Swapping residues in a 78-residue minibinder against mycoredoxin

The target is mycoredoxin from Chloroflexota, shown as a sequence that may be one domain of the protein. Mycoredoxins are small redox proteins related to glutaredoxins.

Target, mycoredoxin: MKNNITIYGAYWCPDCRRSKRFLSEYQIAYNWIDIEQDDEARAYVEKLNHGKRIIPTITFGDGSFLVEPSNAELAKKLNLATQDAHSFHDVTIIGAGRPG
Binder, starting design: LKILKIGNYTVTFNLFEEKGEKVVDVFLWRDGEYIFDEEFYDQPDEDIDKEVDRVFSEFSEENKQRIKRVIKELFRQQ

Predicted starting complex, target first:
């Protein structure tokens, strides 16, 4: 059940939600951890950021992490598979019609 | 991670756990553009059917049932 990508963030954080949205758009599974409700996660984020609570902080399965990444930086980090742009195009080119 | 395509809408589902609680992030896209997202929780007091009916009120009953089924199936993954 565990995903290799974890977003440490808060629900009030627009950049955190933007990163969730980007991963969802590209059909990439992620874990979400609300540091407002998890003291250990908050301390970990601070450790990674030299004592500063900077969100979103996104960790990857290879042990690396990105801090406040743009969508472009996320795409580059995940570019180990960017030749698979089909997910993005498939989402954009879905058939016509309104629900119901 | 699951995807439902409904006309020009796409619904994406991401299951994760935090502190042992299962959560599904559900995103709605229309013609590739983000519309909204909503989280559903696997908790005893959460009525998934009622919450889906509320969140996706503009969807047909058939499509709301498809969304409900995906969420419930994701929560039953062990």
């Amino acid at each position: 059940m565990k995903n290799n990508i974890t977003i440490y963030g808060a629900y009030w954080c627009p950049d955190c939600r933007r990163s969730k949205r980007f991963l969802s758009e590209y059909q990439i599974a992620y874990n979400w951890i609300d540091i407002e409700q998890d003291d250990e996660a908050r301390a970990y984020v601070e450790k990674l950021n030299h004592g500063k609570r900077i969100i979103p902080t996104i960790t990857f399965g290879d042990g690396s992490f990105l801090v406040e990444p743009s969508n472009a930086e996320l795409a580059k980090k995940l570019n180990l598979a960017t030749q698979d742009a089909h997910s993005f195009h498939d989402v954009t080119i879905i058939g016509a019609g309104r629900p119901g | 991670l699951k995807i439902l395509k409904i006309g020009n809408y796409t619904v994406t589902f991401n299951l994760f756990e935090e502190k042992g609680e299962k959560v599904v992030d559900v995103f709605l896209w229309r013609d590739g553009e983000y519309i909204f997202d909503e989280e559903f929780y696997d908790q005893p007091d959460e009525d998934i059917d009622k919450e889906v009916d509320r969140v996706f009120s503009e969807f047909s009953e058939e499509n709301k049932q498809r969304i409900k089924r995906v969420i419930k199936e994701l929560f039953r993954q062990q």

Every structure and every binding effect described here is a computational prediction, not a measurement.

The site on the target has three parts. A helix offers R17, K20, R21, S24 and E25, so much of it is positively charged. A loop follows with Q27, I28, A29 and Y30, leading into a strand with W32, I33 and D34. Nearby loops add Y11 and D38. The starting binder meets this surface mostly with its four strands. L1 and I3 touch the Q27 loop. N14, F16 and E18 run along Y30 to D34. D25, F27, W29, Y34 and E39 face the helix, and E39 also reaches Y11. Each variant below is compared with the current lead, the best design so far.

1. Q: What happens with L1R + K22S + F27M? L1, in a loop, touches the target's Q27, I28 and A29. F27, on strand 3, lies against K20, R21 and S24. K22, also on strand 3, has no steady contact.
A: The variant underperforms in silico by a wide margin, and the starting design remains the current lead. The model finds no placement it trusts, so no new contacts can be read. One likely factor is the charge R1 brings to a spot where a nonpolar side chain met I28 and A29, but the three swaps can't be separated.

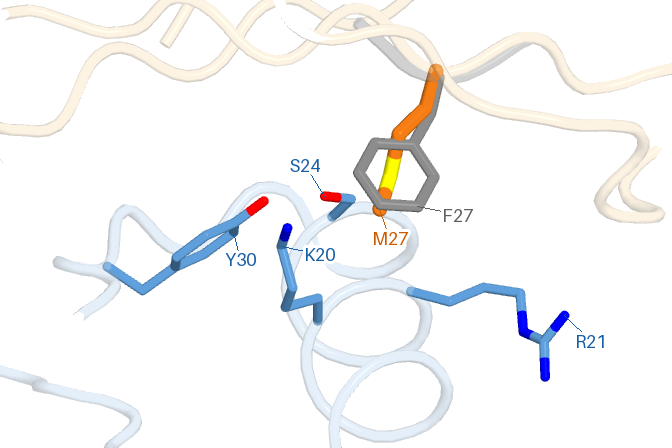
Close-up of F27M, with the variant laid onto the earlier design's pose; old side chain gray, new one orange, target residues K20, R21, S24 and Y30 blue. Each close-up shows one of several predicted models, with close polar atoms joined by dashes; some don't hold up in repeat predictions, and the text doesn't count them.

2. Q: How does L15F + R30D + E58Y compare? L15, on strand 2, only grazes the target's N3 and Y30. R30 on strand 3 and E58 in a loop touch nothing steadily.
A: It falls far short of the current lead in silico, which stays in place. Again the predicted pose is unreliable. The old contacts were too sparse to explain so large a drop, and no single swap can be blamed.

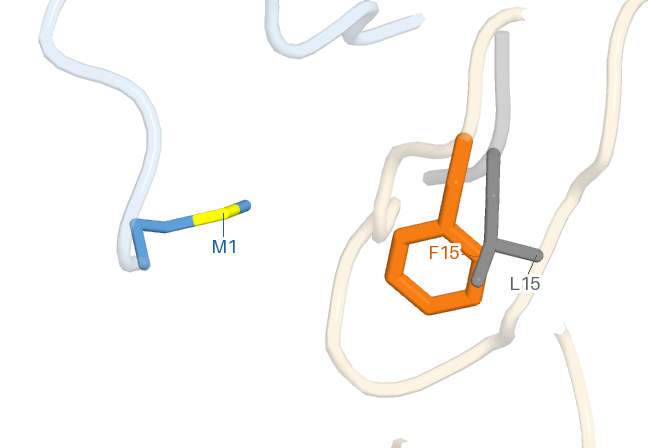
Close-up of L15F, with target residue M1 drawn.

3. Q: Can other nonpolar side chains stand in, as in L1I + F16M? L1 touches Q27, I28 and A29, while F16, on strand 2, rests on N31 and W32.
A: This variant far underperforms in silico, and the current lead is kept. No dependable pose emerges. Both swaps preserve nonpolar character, so polarity is not the issue; losing the aromatic ring beside W32 may matter, though L1I could contribute too.

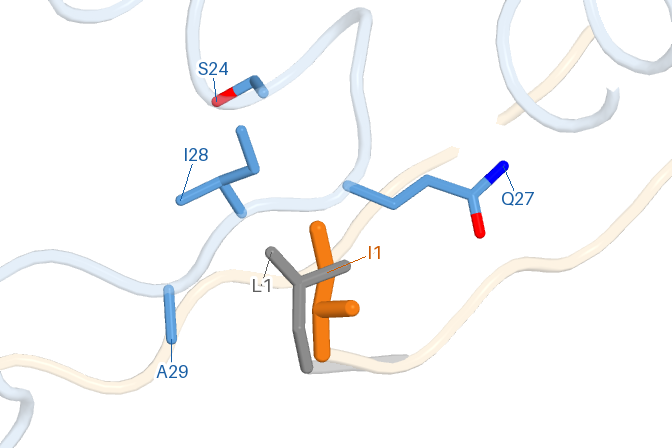
Close-up of L1I, with the variant laid onto the earlier design's pose and target residues S24, Q27, I28 and A29 drawn.

4. Q: What does I3V + G7K do? I3, on strand 1, touches the target's Q27. G7 sits in a loop without steady contact.
A: The pair outperforms the starting design in silico and becomes the current lead. V3 still touches Q27, K7 still touches nothing steadily, and the binder settles slightly differently. These contacts don't explain the gain or show which swap brings it.

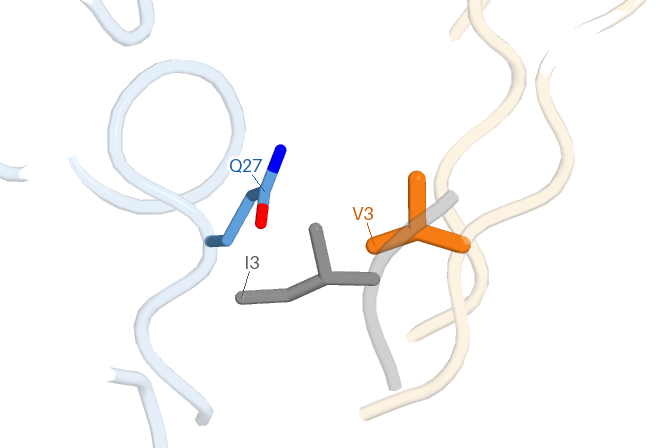
Close-up of I3V, with target residue Q27 drawn.

5. Q: What follows from E18Q + W29F + Y34F? E18, on strand 2, touches I33 and hydrogen-bonds to the backbone of D34. W29, on strand 3, covers R21, S24 and E25. Y34, on strand 4, lies on R21.
A: In silico the variant outperforms the current lead and replaces it. Q18 keeps the backbone hydrogen bond and now touches D34 as well. F29 holds S24 and E25 but lets go of R21, which F34 still covers. Removing a negative charge near D34 and D38 probably helps, though the three swaps arrive together.

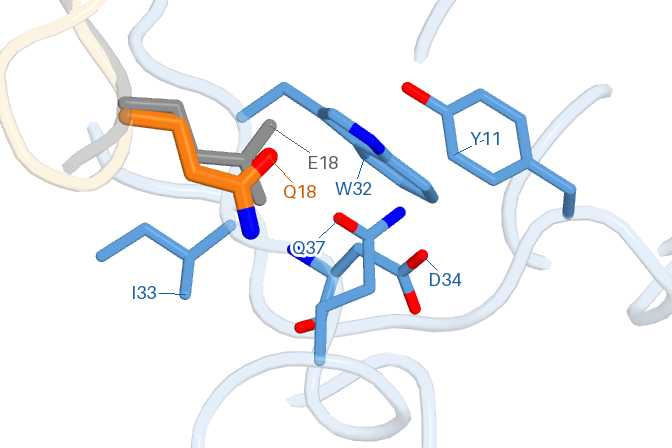
Close-up of E18Q, with target residues Y11, W32, I33, D34 and Q37 drawn.

6. Q: Does the shape of a small nonpolar side chain matter at the edge, as in L15I? L15, on strand 2, just brushes Y30.
A: The variant performs on a par with the current lead in silico, so the lead is unchanged. I15 brushes Y30 just as lightly. The two side chains are alike in size and polarity, which fits the flat result.

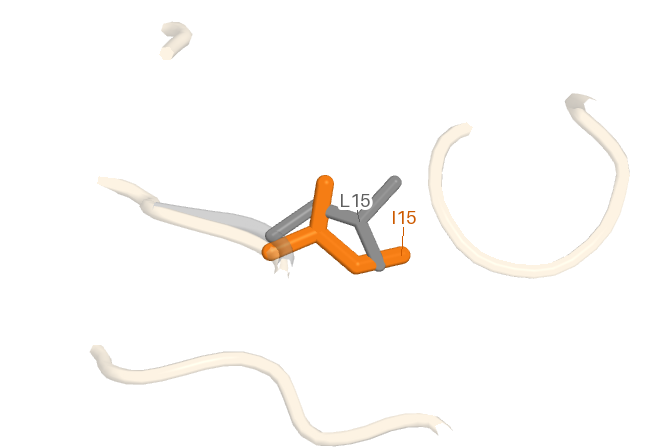
Close-up of L15I, with no target residue close enough to be drawn.

7. Q: How does K19H + E39Q fare? K19, in a loop, makes slight contact with Q37 and D38. E39, on strand 4, touches and hydrogen-bonds to Y11 and forms a salt bridge with K20.
A: It outperforms in silico and is the new current lead. H19 now touches and hydrogen-bonds to D38, and Q18 gains a hydrogen bond to D38 too. Q39 keeps only its contact with Y11. The added bonds to D38 may outweigh the lost salt bridge, but the two swaps aren't separated here.

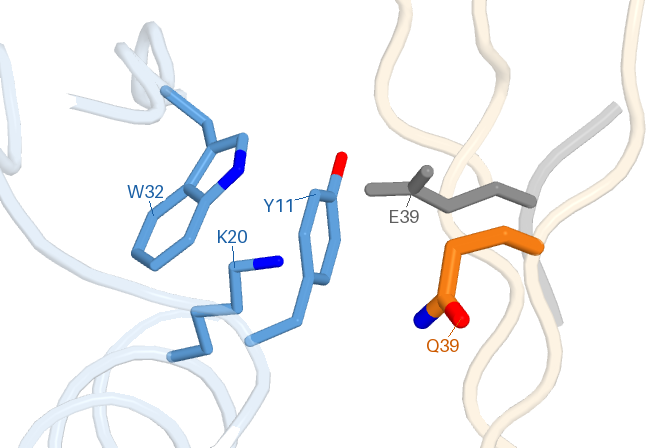
Close-up of E39Q, with target residues Y11, K20 and W32 drawn.

8. Q: What becomes of the helix contacts under L1V + F27R + F34M? L1 touches Q27, I28 and A29; F27 touches K20, R21 and S24; F34 rests on R21.
A: The variant underperforms the current lead in silico, and heavily, so the lead stands. Its pose can't be trusted. R27 would put a positive charge beside K20 and R21, a likely source of repulsion, although the other two swaps may share the blame.

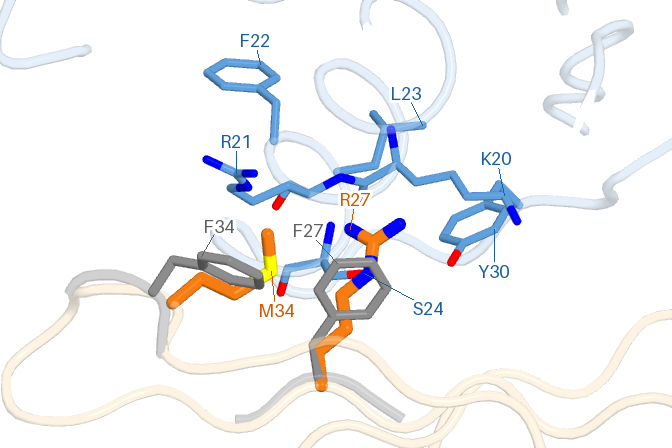
Close-up of F27R and F34M, with the variant laid onto the earlier design's pose and target residues K20, R21, F22, L23, S24 and Y30 drawn.

9. Q: Is a charge needed at strand 4's D37, tested by D37L? D37 forms a salt bridge with the target's R17.
A: Leucine here underperforms in silico, and the current lead is retained. L37 has no steady contact, and the pose shifts. An uncharged side chain can't pair with R17, which probably accounts for the loss.

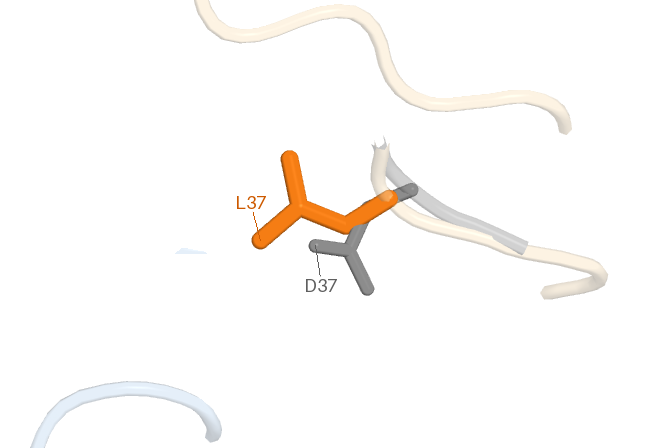
Close-up of D37L, with the old binder laid onto the new pose and no target residue close enough to be drawn.

10. Q: What results from F16Y + D25G + F29A? F16 lies on N31 and W32. D25, on strand 3, forms a salt bridge with K20 and both touches and hydrogen-bonds to Y30. F29 covers S24 and E25.
A: Far worse in silico than the current lead, which holds. No reliable pose is predicted. G25 has no side chain to pair with K20, and A29 is much smaller than phenylalanine; either could be responsible.

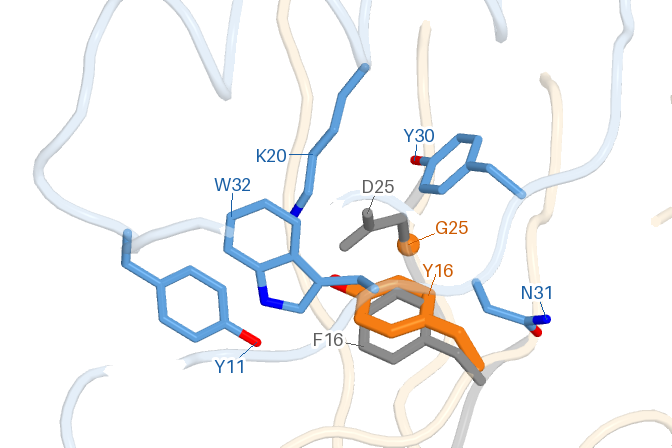
Close-up of F16Y and D25G, with the variant laid onto the earlier design's pose and target residues Y11, K20, Y30, N31 and W32 drawn.

11. Q: Can a neutral side chain of similar size replace D25, in D25N + G32A? D25 bridges to K20 and bonds to Y30. G32, in a loop, barely meets E25 of the target.
A: The variant underperforms by a large margin in silico, leaving the current lead as it was. N25 keeps a hydrogen bond to K20 but loses the salt bridge and Y30, and N14 loses its hydrogen bond to the backbone of Y30. F29 gains R21, and A32 still barely meets E25. Loss of the negative charge is the likeliest reason, with G32A as a possible contributor.

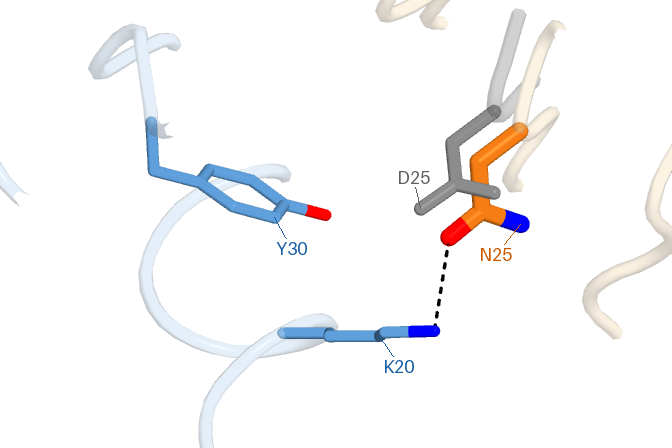
Close-up of D25N, with target residues K20 and Y30 drawn.

12. Q: Is there room for a larger side chain at strand 1, in V3Y? V3 touches Q27.
A: Tyrosine greatly underperforms in silico, and the current lead keeps its valine. Y3 still touches Q27, but Q18 loses its hydrogen bond to D38. The extra bulk probably disturbs how the binder sits.

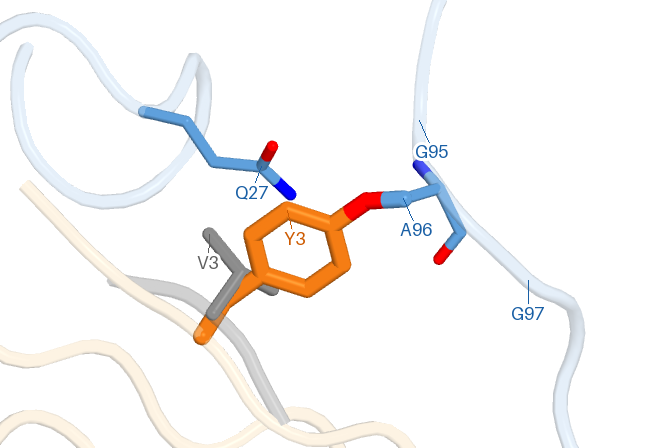
Close-up of V3Y, with the old binder laid onto the new pose and target residues Q27, G95, A96 and G97 drawn.

13. Q: Does adding a hydroxyl matter in F27Y? F27 touches K20, R21 and S24.
A: It does: the variant underperforms in silico, and the current lead remains. Y27 keeps all three contacts and F16 gains Y30, yet the pose shifts and D37 loses its salt bridge with R17. The added polar group seems poorly suited to this spot.

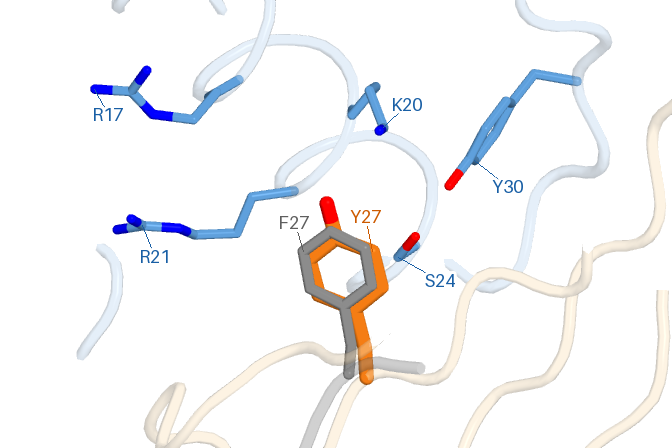
Close-up of F27Y, with target residues R17, K20, R21, S24 and Y30 drawn.

14. Q: What about T10V + F16K + D25E? T10, on strand 2, hardly meets Q27. F16 rests on N31 and W32, and D25 engages K20 and Y30.
A: This is another large shortfall in silico, and the current lead is untouched. The model offers no trustworthy pose. K16 swaps an aromatic ring for a charge beside W32, a plausible cause. E25 keeps the charge but is longer, so its effect stays unclear.

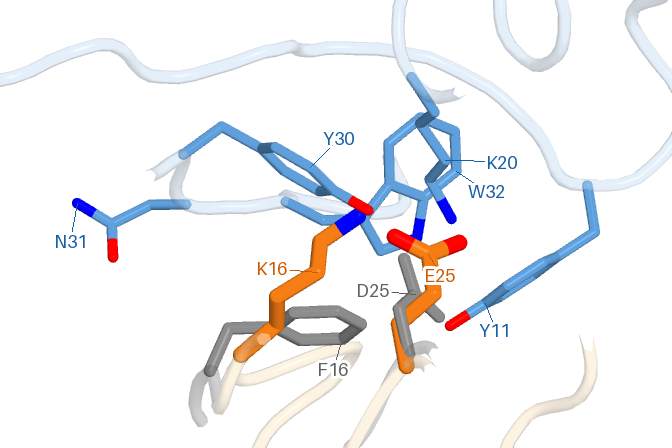
Close-up of D25E and F16K, with the variant laid onto the earlier design's pose and target residues Y11, K20, Y30, N31 and W32 drawn.

15. Q: Can a swap away from the target count, as in V23G? V23, on strand 3, has no steady target contact.
A: Yes, the variant outperforms in silico and becomes the current lead. G23 doesn't touch the target steadily either, and the pose shifts. The contacts leave the gain unexplained.

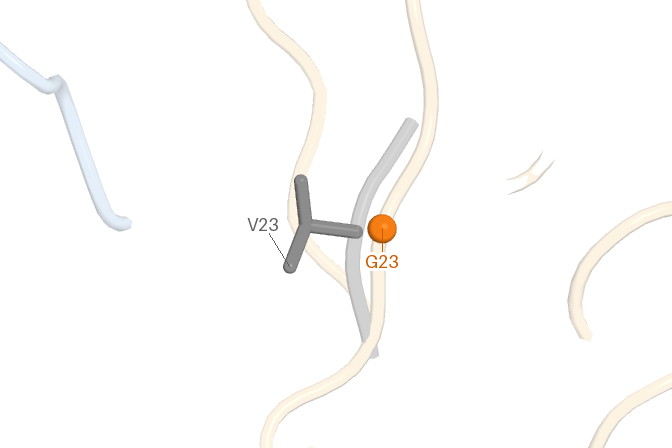
Close-up of V23G, with the old binder laid onto the new pose and no target residue close enough to be drawn.

16. Q: And in the first helix, with I48V? I48 makes no steady target contact.
A: The result is level with the current lead in silico, which carries on. V48 makes no steady contact either, as expected for a small change away from the interface.

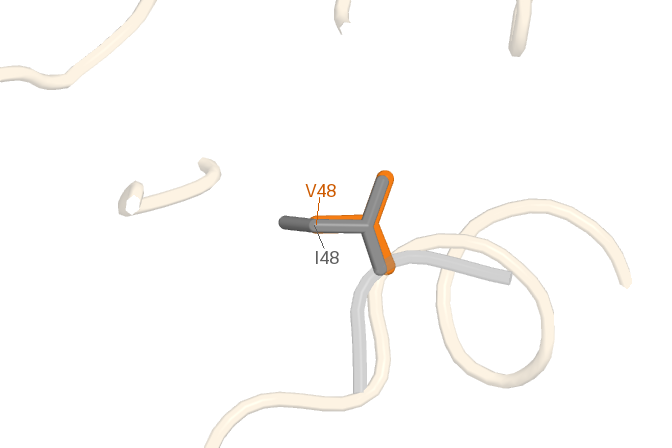
Close-up of I48V, with no target residue close enough to be drawn.

17. Q: What if the loop's histidine goes back to lysine, H19K? H19 touches and hydrogen-bonds to D38.
A: The two are about even in silico, so the current lead keeps H19. K19 still touches D38 but without the hydrogen bond. A positive charge near negative D38 may make up for it.

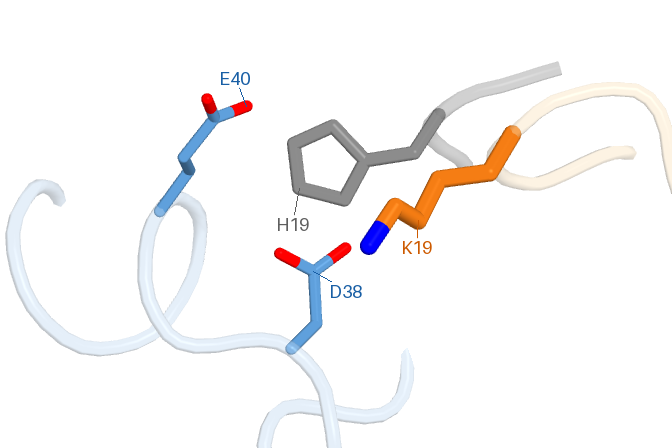
Close-up of H19K, with target residues D38 and E40 drawn.

18. Q: How does Q18L + F34L do? Q18 touches I33 and D34 and hydrogen-bonds to D38 and the backbone of D34. F34 lies on R21.
A: It far underperforms in silico, and the current lead stays. No credible pose appears. L18 can't form side-chain hydrogen bonds, a probable cost, but F34L may add to it.

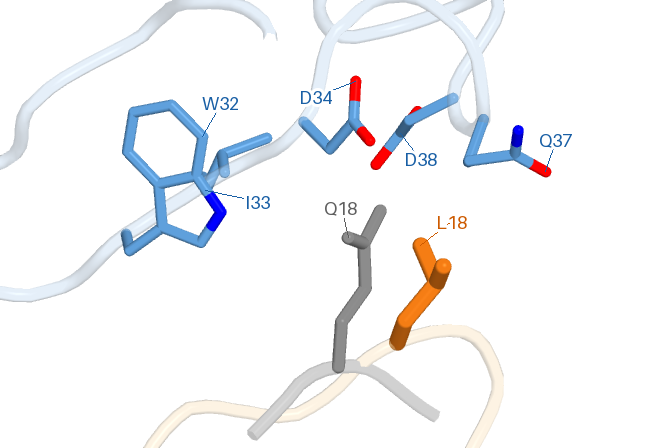
Close-up of Q18L, with target residues W32, I33, D34, Q37 and D38 drawn.

The best design overall is therefore the lead set by V23G. It far outperforms the starting design in silico and carries I3V + G7K + E18Q + K19H + V23G + W29F + Y34F + E39Q.

Binder, final design: LKVLKIKNYTVTFNLFEQHGEKGVDVFLFRDGEFIFDEQFYDQPDEDIDKEVDRVFSEFSEENKQRIKRVIKELFRQQ

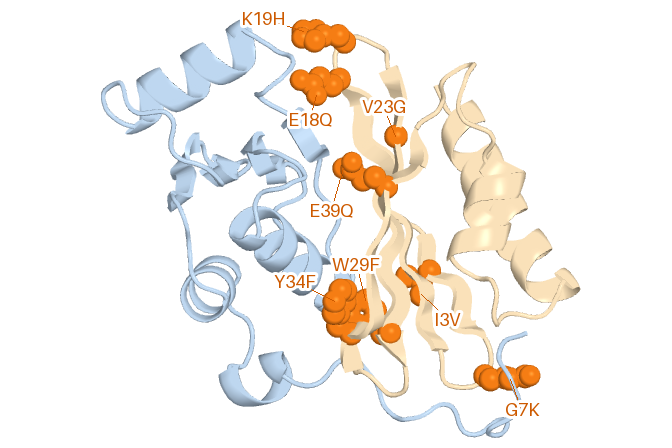
The whole final complex, with the target pale blue, the binder pale orange, and the side chains that differ from the start as orange spheres.

What does this target want from a binder? Against its positive helix, the predictions favor acids at D37, facing R17, and D25, facing K20 and Y30. Losing D37's charge is costly by itself; every swap at D25 fails, though always alongside others. Between those charges they favor phenylalanine at F27, where even tyrosine does worse, and phenylalanine at F29 and F34 fits the same surface.

Along the target's strand, they favor an aromatic F16 beside W32 and a neutral, hydrogen-bonding Q18 near D34 and D38. N14, never swapped, bonds to the backbone of Y30. By the Q27 loop, L1 stays nonpolar, and V3 should stay small. Position 19 accepts histidine or lysine near D38, and Q39 serves beside Y11.

The predictions advise against positive charge facing K20 and R21, bulk at position 3, and loss of the acid at position 37. Support at positions 1, 16, 18, 25, 29, 34 and 39 comes only from combined swaps, so those lessons are tentative. V23G is a reminder that residues away from the interface can matter too.